# Substitutions in a minibinder against the protocatechuate 3,4-dioxygenase alpha subunit

The target was the alpha subunit of protocatechuate 3,4-dioxygenase from Streptomyces.

Target sequence: MRQPTPAQTIGPFYGHALPFAGGEAMAPPGHPGTLTLHGHVYDGDGEPVTDALLEFWQPGPDGSRTGKPGSLARNGVDFTGFGRVPTDGSGHWTLRTLAPGGVPYLCVAVFARGLPNHLFTRVYLAEAPDPLLDSLEPELRRTLVAAPDPAVRGHRFDIHLQGPHETVFLEFH

Starting binder sequence: FLEKLDKETAKKVKKYITDKEFKKLYKFVKDNPDDPDAFFRLIMFFRGKVSEKSLDKVQQALDKIFFQ

Predicted complex (target, then binder):
Amino acid sequence: MRQPTPAQTIGPFYGHALPFAGGEAMAPPGHPGTLTLHGHVYDGDGEPVTDALLEFWQPGPDGSRTGKPGSLARNGVDFTGFGRVPTDGSGHWTLRTLAPGGVPYLCVAVFARGLPNHLFTRVYLAEAPDPLLDSLEPELRRTLVAAPDPAVRGHRFDIHLQGPHETVFLEFH
Amino acid sequence: FLEKLDKETAKKVKKYITDKEFKKLYKFVKDNPDDPDAFFRLIMFFRGKVSEKSLDKVQQALDKIFFQ
Repeated sequence: MRQPTPAQTIGPFYGHALPFAGGEAMAPPGHPGTLTLHGHVYDGDGEPVTDALLEFWQPGPDGSRTGKPGSLARNGVDFTGFGRVPTDGSGHWTLRTLAPGGVPYLCVAVFARGLPNHLFTRVYLAEAPDPLLDSLEPELRRTLVAAPDPAVRGHRFDIHLQGPHETVFLEFH
Repeated sequence: FLEKLDKETAKKVKKYITDKEFKKLYKFVKDNPDDPDAFFRLIMFFRGKVSEKSLDKVQQALDKIFFQ
């Protein structure tokens, strides 16, 4: 029964999580608090990474994830605290969400061809009192804080996998 | 947890449910449901222990347990 089509058995992403319909839409359509978070993923040479996948996790606006529809469900009316978006042919990605409550950031996982393990980081929607940000030198701190983008009612956040502007990545071991 | 997984995936993760680190992380998520780092740490416990396809299924199961 699970015989994949030739297109589904081709490509380096079978060991990675796959995009799903609505993965970019954590906020329900028409919600007045909707923010657009977007940006590019760049490699160490400053080239766009067009085959990256990003996962986002956050509490809801009330600071809670308890009692809300889960990560992959999209019913058109509820906020969900999980998003999954691929980069496009220019290395660009887009996410629609609501500002998290209780913490000033979203958790981010980055998957890309050529990464032996996915990378963890955070995107802060604005600079805020926070133990991680406070522990970082200003240049490193800036790699985690999204820039306001009023043209889209939201924020721009670029991820640099390596190089002089490398985003701060978290280690859990 | 195992009951939220298909049989194939459940067999692959069954030996880890008695692991001390798994139990610690599972309890940490249970006690801190609004901490996004807690959930990520629990998911990452399985990184390198199961295939990436199985990890996606584990993530889906744990999401249903803690956030449904």

All structures and outcomes here were computed, and none was confirmed by experiment.

## The loop before helix 3 and the start of helix 4

The first candidate, P33S, left predicted binding essentially unchanged. The binder's Pro33 had only grazed the target's Arg65, whereas serine made a backbone hydrogen bond to it. Binder Leu25 and Met44 also picked up contacts with target Phe172 and Phe111, respectively, to no net benefit. The starting design remained the template, the best design so far and the basis for the next substitution.

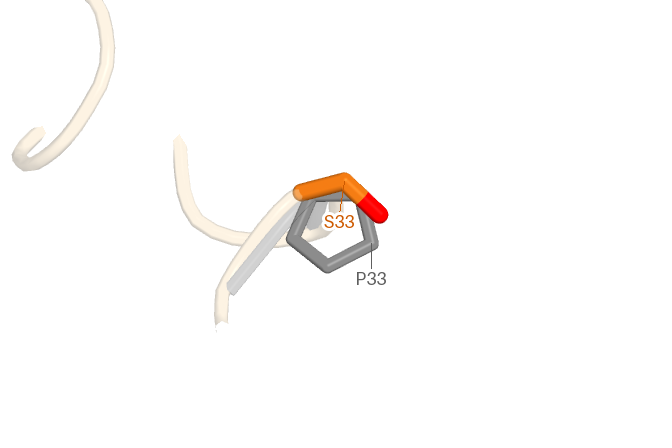
P33S, with no target residue near enough to draw; close-ups show the old side chain in gray, the new one in orange and target residues in blue. The close-ups each come from a single predicted structure, whose polar contacts are dashed; the text counts only contacts that most of the models share.

E52F was predicted to boost binding greatly and became the template. Glu52, in binder helix 4, had hardly reached the target's His16, but phenylalanine packed against Ala17 and Leu18, nonpolar residues that probably suited a ring better than a carboxylate. The pose also shifted: binder Asp34 gained a hydrogen bond to target Ser64, binder Asp63 a salt bridge to target Arg65, and binder Phe67 a backbone bond to target Gly67. The gain may therefore have been spread across the interface.

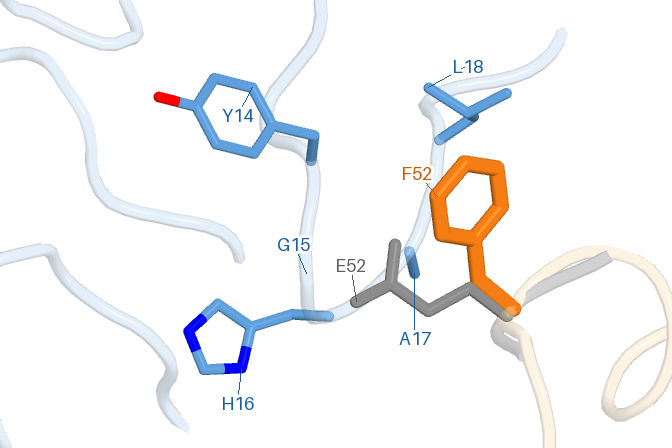
E52F beside target residues Tyr14 to Leu18, with the old binder laid onto the new pose.

## Helix 3 at the target's Phe172

R41H underperformed in silico and was dropped. Arginine and histidine at this helix 3 position both packed on the target's Phe172, and binder Phe52 even added a contact with target His16. The contacts did not explain the loss, though arginine's longer, positively charged side chain may have suited the aromatic ring better.

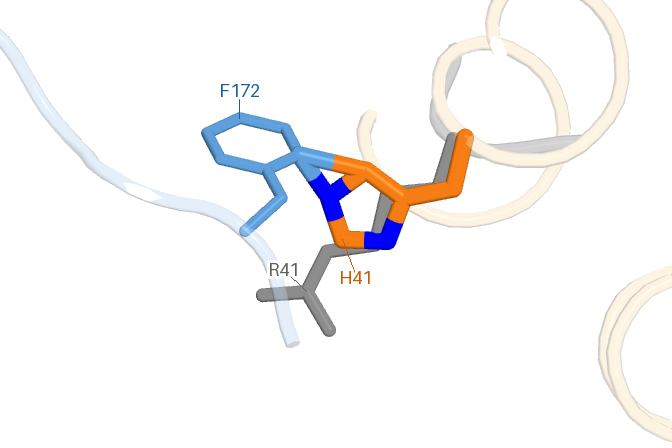
R41H next to the target's Phe172.

## The end of helix 4 and the target's Arg65 loop

D63E gave a poorer predicted binder and was not kept. Asp63, in binder helix 4, had formed a salt bridge with target Arg65, packed on Gly70 and Ser71, and hydrogen-bonded to Ser71, including its backbone. Glutamate kept a bond to Ser71 but lost the salt bridge and turned toward Thr66 and the Gly67 backbone. The pose moved, and binder Asp34 left target Ser64. Since the charge was unchanged, the extra length was the likely problem.

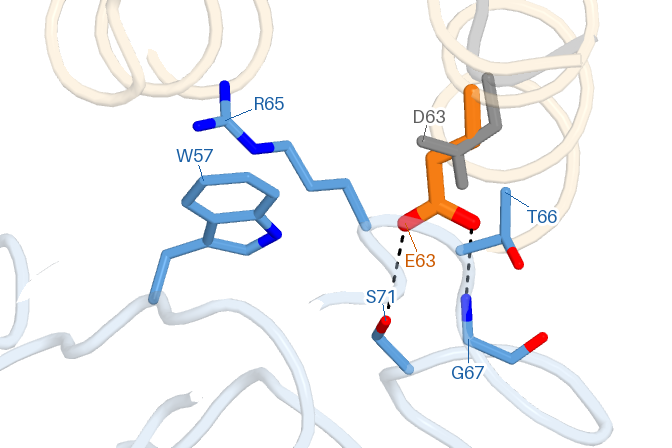
D63E with target Trp57, Arg65, Thr66, Gly67 and Ser71, the old binder overlaid on the new pose.

Q68M was computed to be unfavorable, so the template kept its glutamine. This terminal binder residue had rested on the target's Pro69, while methionine only brushed Gly67. The greasier side chain apparently found no packing to replace what it gave up.

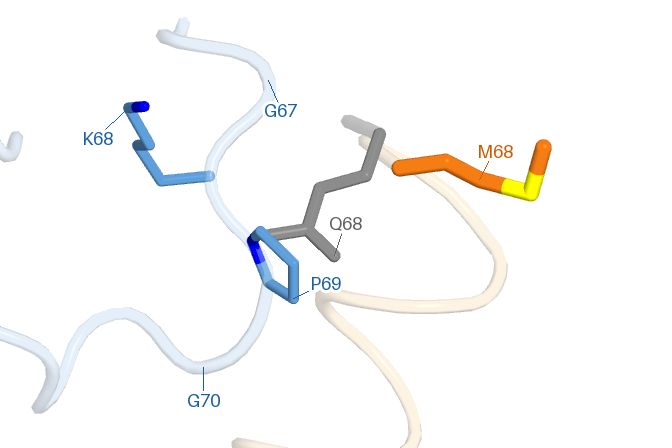
Q68M beside target Gly67, Lys68, Pro69 and Gly70.

F67D was predicted to diminish binding sharply and was discarded. The binder's Phe67 had packed on target Arg65 and made backbone-to-backbone hydrogen bonds with target Gly67 and Lys68. Aspartate exchanged all of this for packing and a hydrogen bond at Thr66. The pose shifted, and binder Asp34 lost its hold on target Ser64 and Arg65. The carboxylate may have pulled the helix end out of register with the target's loop.

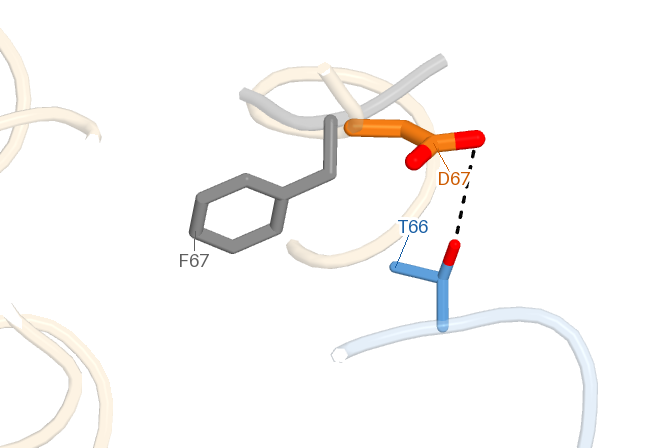
F67D at the target's Thr66, with the old binder superposed on the new pose.

D63A also underperformed the template in silico and was set aside. Alanine merely packed on target Thr66, having no way to reproduce aspartate's side-chain bonds to Arg65 and Ser71. As with glutamate, the pose moved and binder Asp34 came away from target Ser64. Together, these substitutions suggested that the position needed both a carboxylate and a short reach.

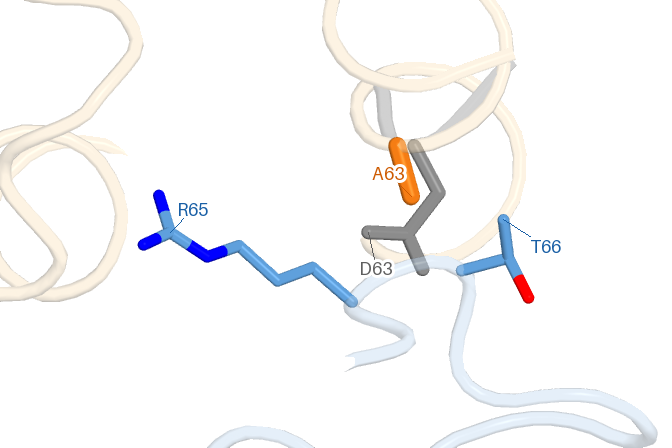
D63A near target Arg65 and Thr66, with the old binder laid onto the new pose.

With F67L, the candidate was a poorer predicted binder, and the template stood. Leucine preserved the packing on target Arg65 and the backbone bond to Gly67, but not the one to Lys68. The binder also lost Asp63's salt bridge, Gln68's contact with target Pro69 and Phe52's with target Ala17. Hydrophobicity alone seemed insufficient to keep this end of the helix seated.

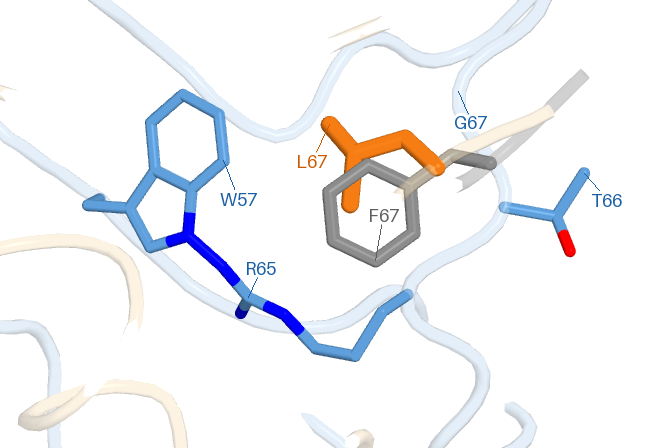
F67L among target Trp57, Arg65, Thr66 and Gly67.

## Helix 3 on the target's strands, and the loop before it

D37Y was computed to be unfavorable and went no further. Asp37, in binder helix 3, had hydrogen-bonded to target Tyr105 and formed a salt bridge with Arg122. Tyrosine packed on Tyr105, Cys107 and Leu170 instead, while binder Asp34 and Phe67 lost bonds to the backbone of target Arg65 and Lys68, respectively. The added packing apparently did not make up for the lost polar interactions.

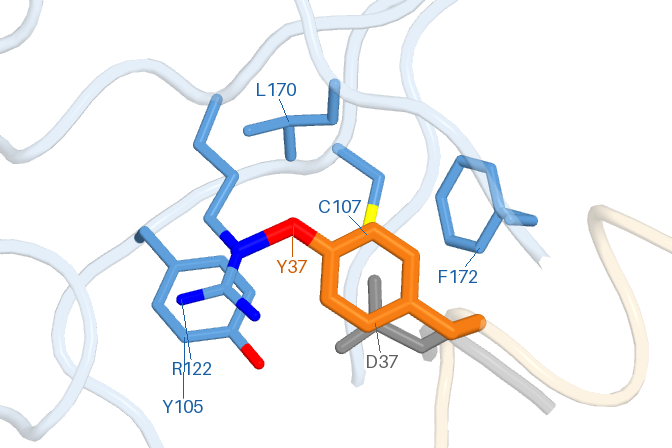
D37Y with target Tyr105, Cys107, Arg122, Leu170 and Phe172.

F40M outperformed the template in silico and replaced it. The binder's Phe40 had lain against a hydrophobic patch formed by target Trp57, Cys107, Val108, Ala109, Phe120 and Phe172. Methionine touched the same patch except for Val108 and Ala109, and binder Phe67 lost its backbone bond to target Lys68. These losses could not account for a gain, but a flexible chain may have fitted among the aromatic rings more comfortably than another rigid ring.

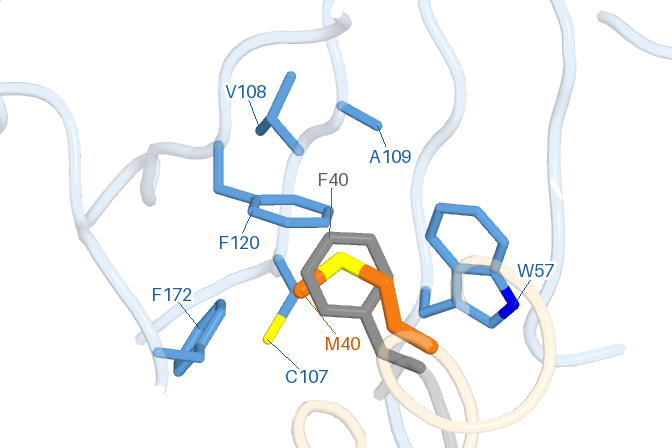
F40M against target Trp57, Cys107, Val108, Ala109, Phe120 and Phe172.

D34N made no appreciable difference in silico and was not adopted. Like aspartate, asparagine in this binder loop packed on target Gly63 and Ser64, but it lacked the hydrogen bonds to Ser64 and the Arg65 backbone. Binder Phe52 also slipped off target Ala17. The Asp34 bonds thus looked dispensable, so losing them probably did not by itself explain the earlier setbacks.

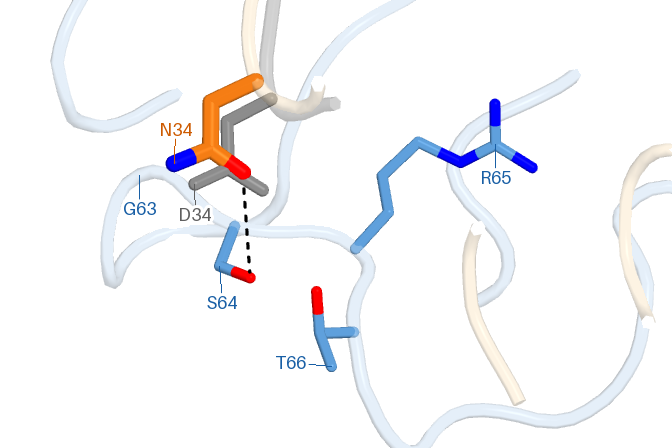
D34N alongside target Gly63, Ser64, Arg65 and Thr66.

M44N was likewise computed to be neutral, leaving the template as it was. Met44, in binder helix 3, had packed on target Trp57, Phe111, His118 and Phe120. The shorter, polar asparagine reached only His118 and Phe120, and binder Asp37 lost its bond to target Tyr105. Hydrophobic packing seemed to matter little at position 44.

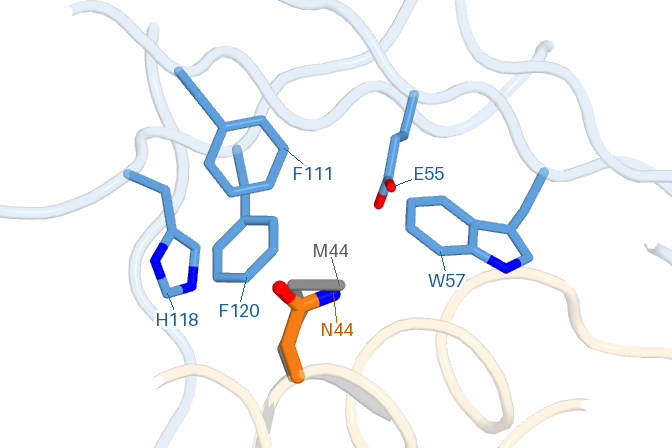
M44N with target Glu55, Trp57, Phe111, His118 and Phe120.

## Contacts along helices 3 and 4

F67T yielded a better predicted binder, which became the template. In this background, phenylalanine had packed on target Arg65 and bonded to the Gly67 backbone. Threonine gave up that packing but restored the backbone bond to target Lys68 and packed on that residue, while binder Gln68 reached target Gly70. The gain came even though binder Asp37 lost its interactions with target Tyr105, Cys107 and Arg122. Taken with aspartate and leucine, this suggested that close backbone pairing mattered more at position 67 than a large hydrophobic group.

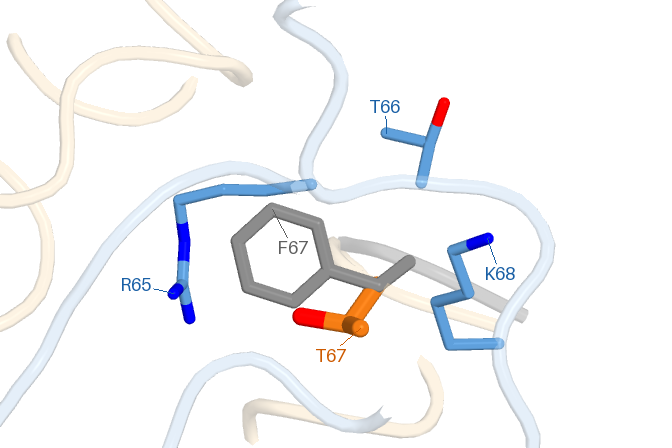
F67T beside target Arg65, Thr66 and Lys68.

For M44Y, predicted binding was about level with the template, and methionine stayed. Methionine had packed on target Trp57, Phe111 and Phe120. Tyrosine hydrogen-bonded to Glu55 and Trp57 and packed on Trp57, Ala109, Phe111 and His118, while binder Phe39, Ile43 and Gln59 also met target Trp57. The richer contacts brought no benefit, reinforcing the impression of a tolerant position.

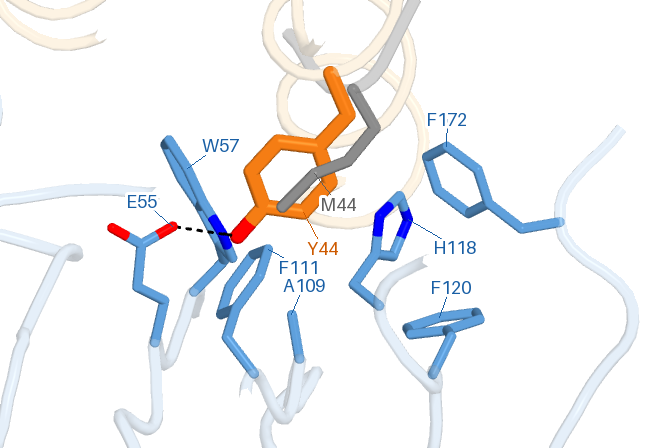
M44Y among target Glu55, Trp57, Ala109, Phe111, His118, Phe120 and Phe172.

F52L was predicted to diminish binding and was rejected. In this template, the binder's Phe52 had packed on target Phe13, Tyr14 and Leu18, whereas leucine found no lasting contact. Binder Gln68 also left target Gly70, and new contacts from binder Ile43 and Gln59 did not compensate. Leucine probably lacked the reach or the flat face needed to lie on this stretch of the target.

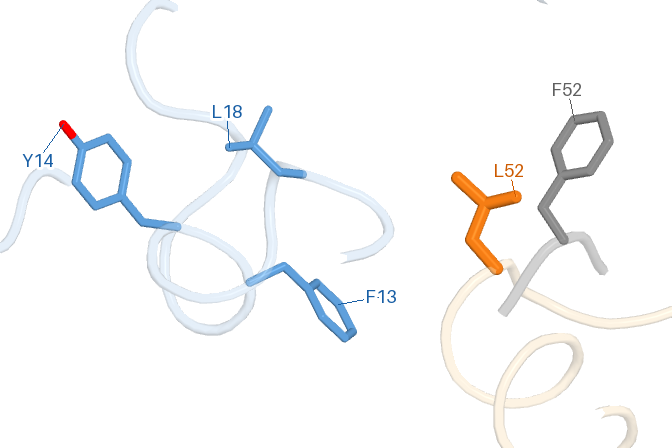
F52L near target Phe13, Tyr14 and Leu18.

D37E was computed to be favorable and was carried forward as the template. Since F67T, the binder's Asp37 had only skimmed target Cys107, Arg122 and Phe172. Glutamate packed on Cys107 and Phe172 and recovered the salt bridge with Arg122, plausibly because its extra methylene spanned the gap. Binder Gln59 also settled on target Ser71, and binder Thr67 gained a hydrogen bond to target Arg65.

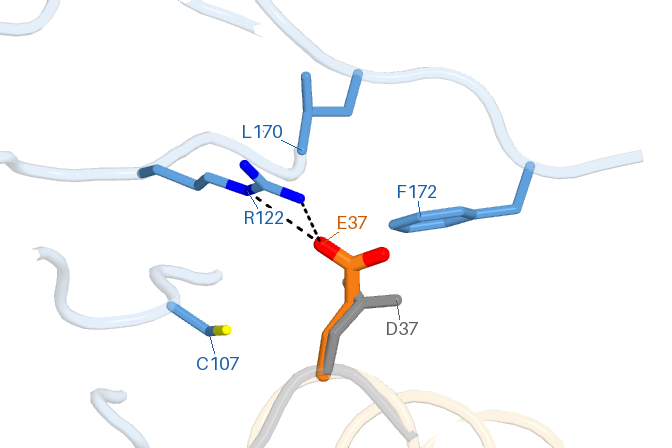
D37E with target Cys107, Arg122, Leu170 and Phe172.

F52H neither outperformed nor underperformed in silico, so phenylalanine was retained. The binder's Phe52 had here rested on target Gly15, His16 and Ala17. Histidine packed on Leu18 instead, and binder Gln59 lost its packing on target Ser71. As histidine was tolerated and leucine was not, a flat aromatic ring seemed more important than hydrophobicity, although the ring's exact partners varied between models.

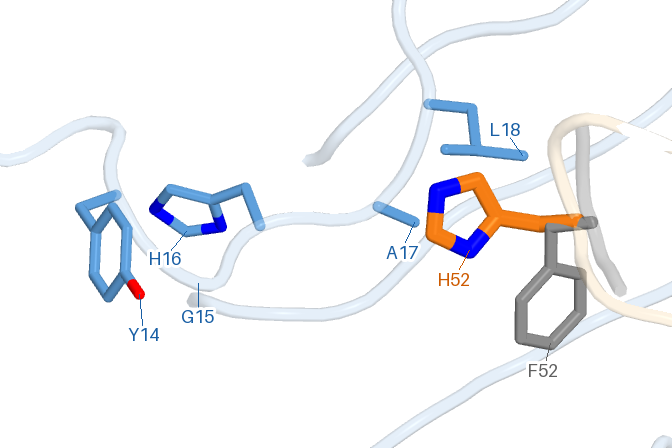
F52H beside target residues Tyr14 to Leu18.

## What the target favored

The best design overall carried D37E/F40M/E52F/F67T. It was a far better predicted binder than the starting design, and its interface was modelled with confidence.

Final binder sequence: FLEKLDKETAKKVKKYITDKEFKKLYKFVKDNPDDPEAFMRLIMFFRGKVSFKSLDKVQQALDKIFTQ

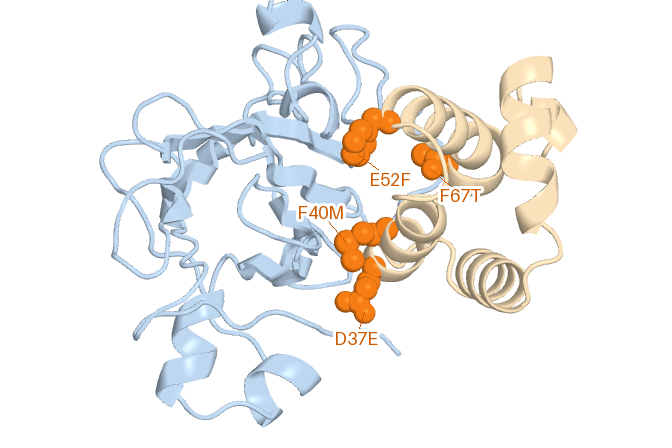
The final complex, with the target in pale blue, the binder in pale orange and side chains that differ from the start as orange spheres.

On binder helix 3, the predictions favored an acid at position 37 long enough to reach target Arg122, and a flexible hydrophobic methionine at 40 against target Trp57, Cys107, Phe120 and Phe172. Arginine was preferred at 41, also against Phe172. Binder positions 33, 34 and 44 tolerated the substitutions tried, and extra contacts there brought no predicted gain.

On binder helix 4, they favored an aromatic ring at 52 against the target's segment around Gly15 to Leu18, the source of the largest predicted gain. They also favored a short aspartate at 63 bonded to target Ser71, and a small, uncharged threonine at 67 whose backbone paired with target Gly67 and Lys68. Just beyond the helix, glutamine at 68 rested on target Pro69 and Gly70.

The predictions argued against tyrosine at binder position 37, histidine at 41, glutamate or leucine at 52, lengthening or truncating Asp63, and methionine at 68. At 67 they disfavored leucine and, most strongly of all, aspartate.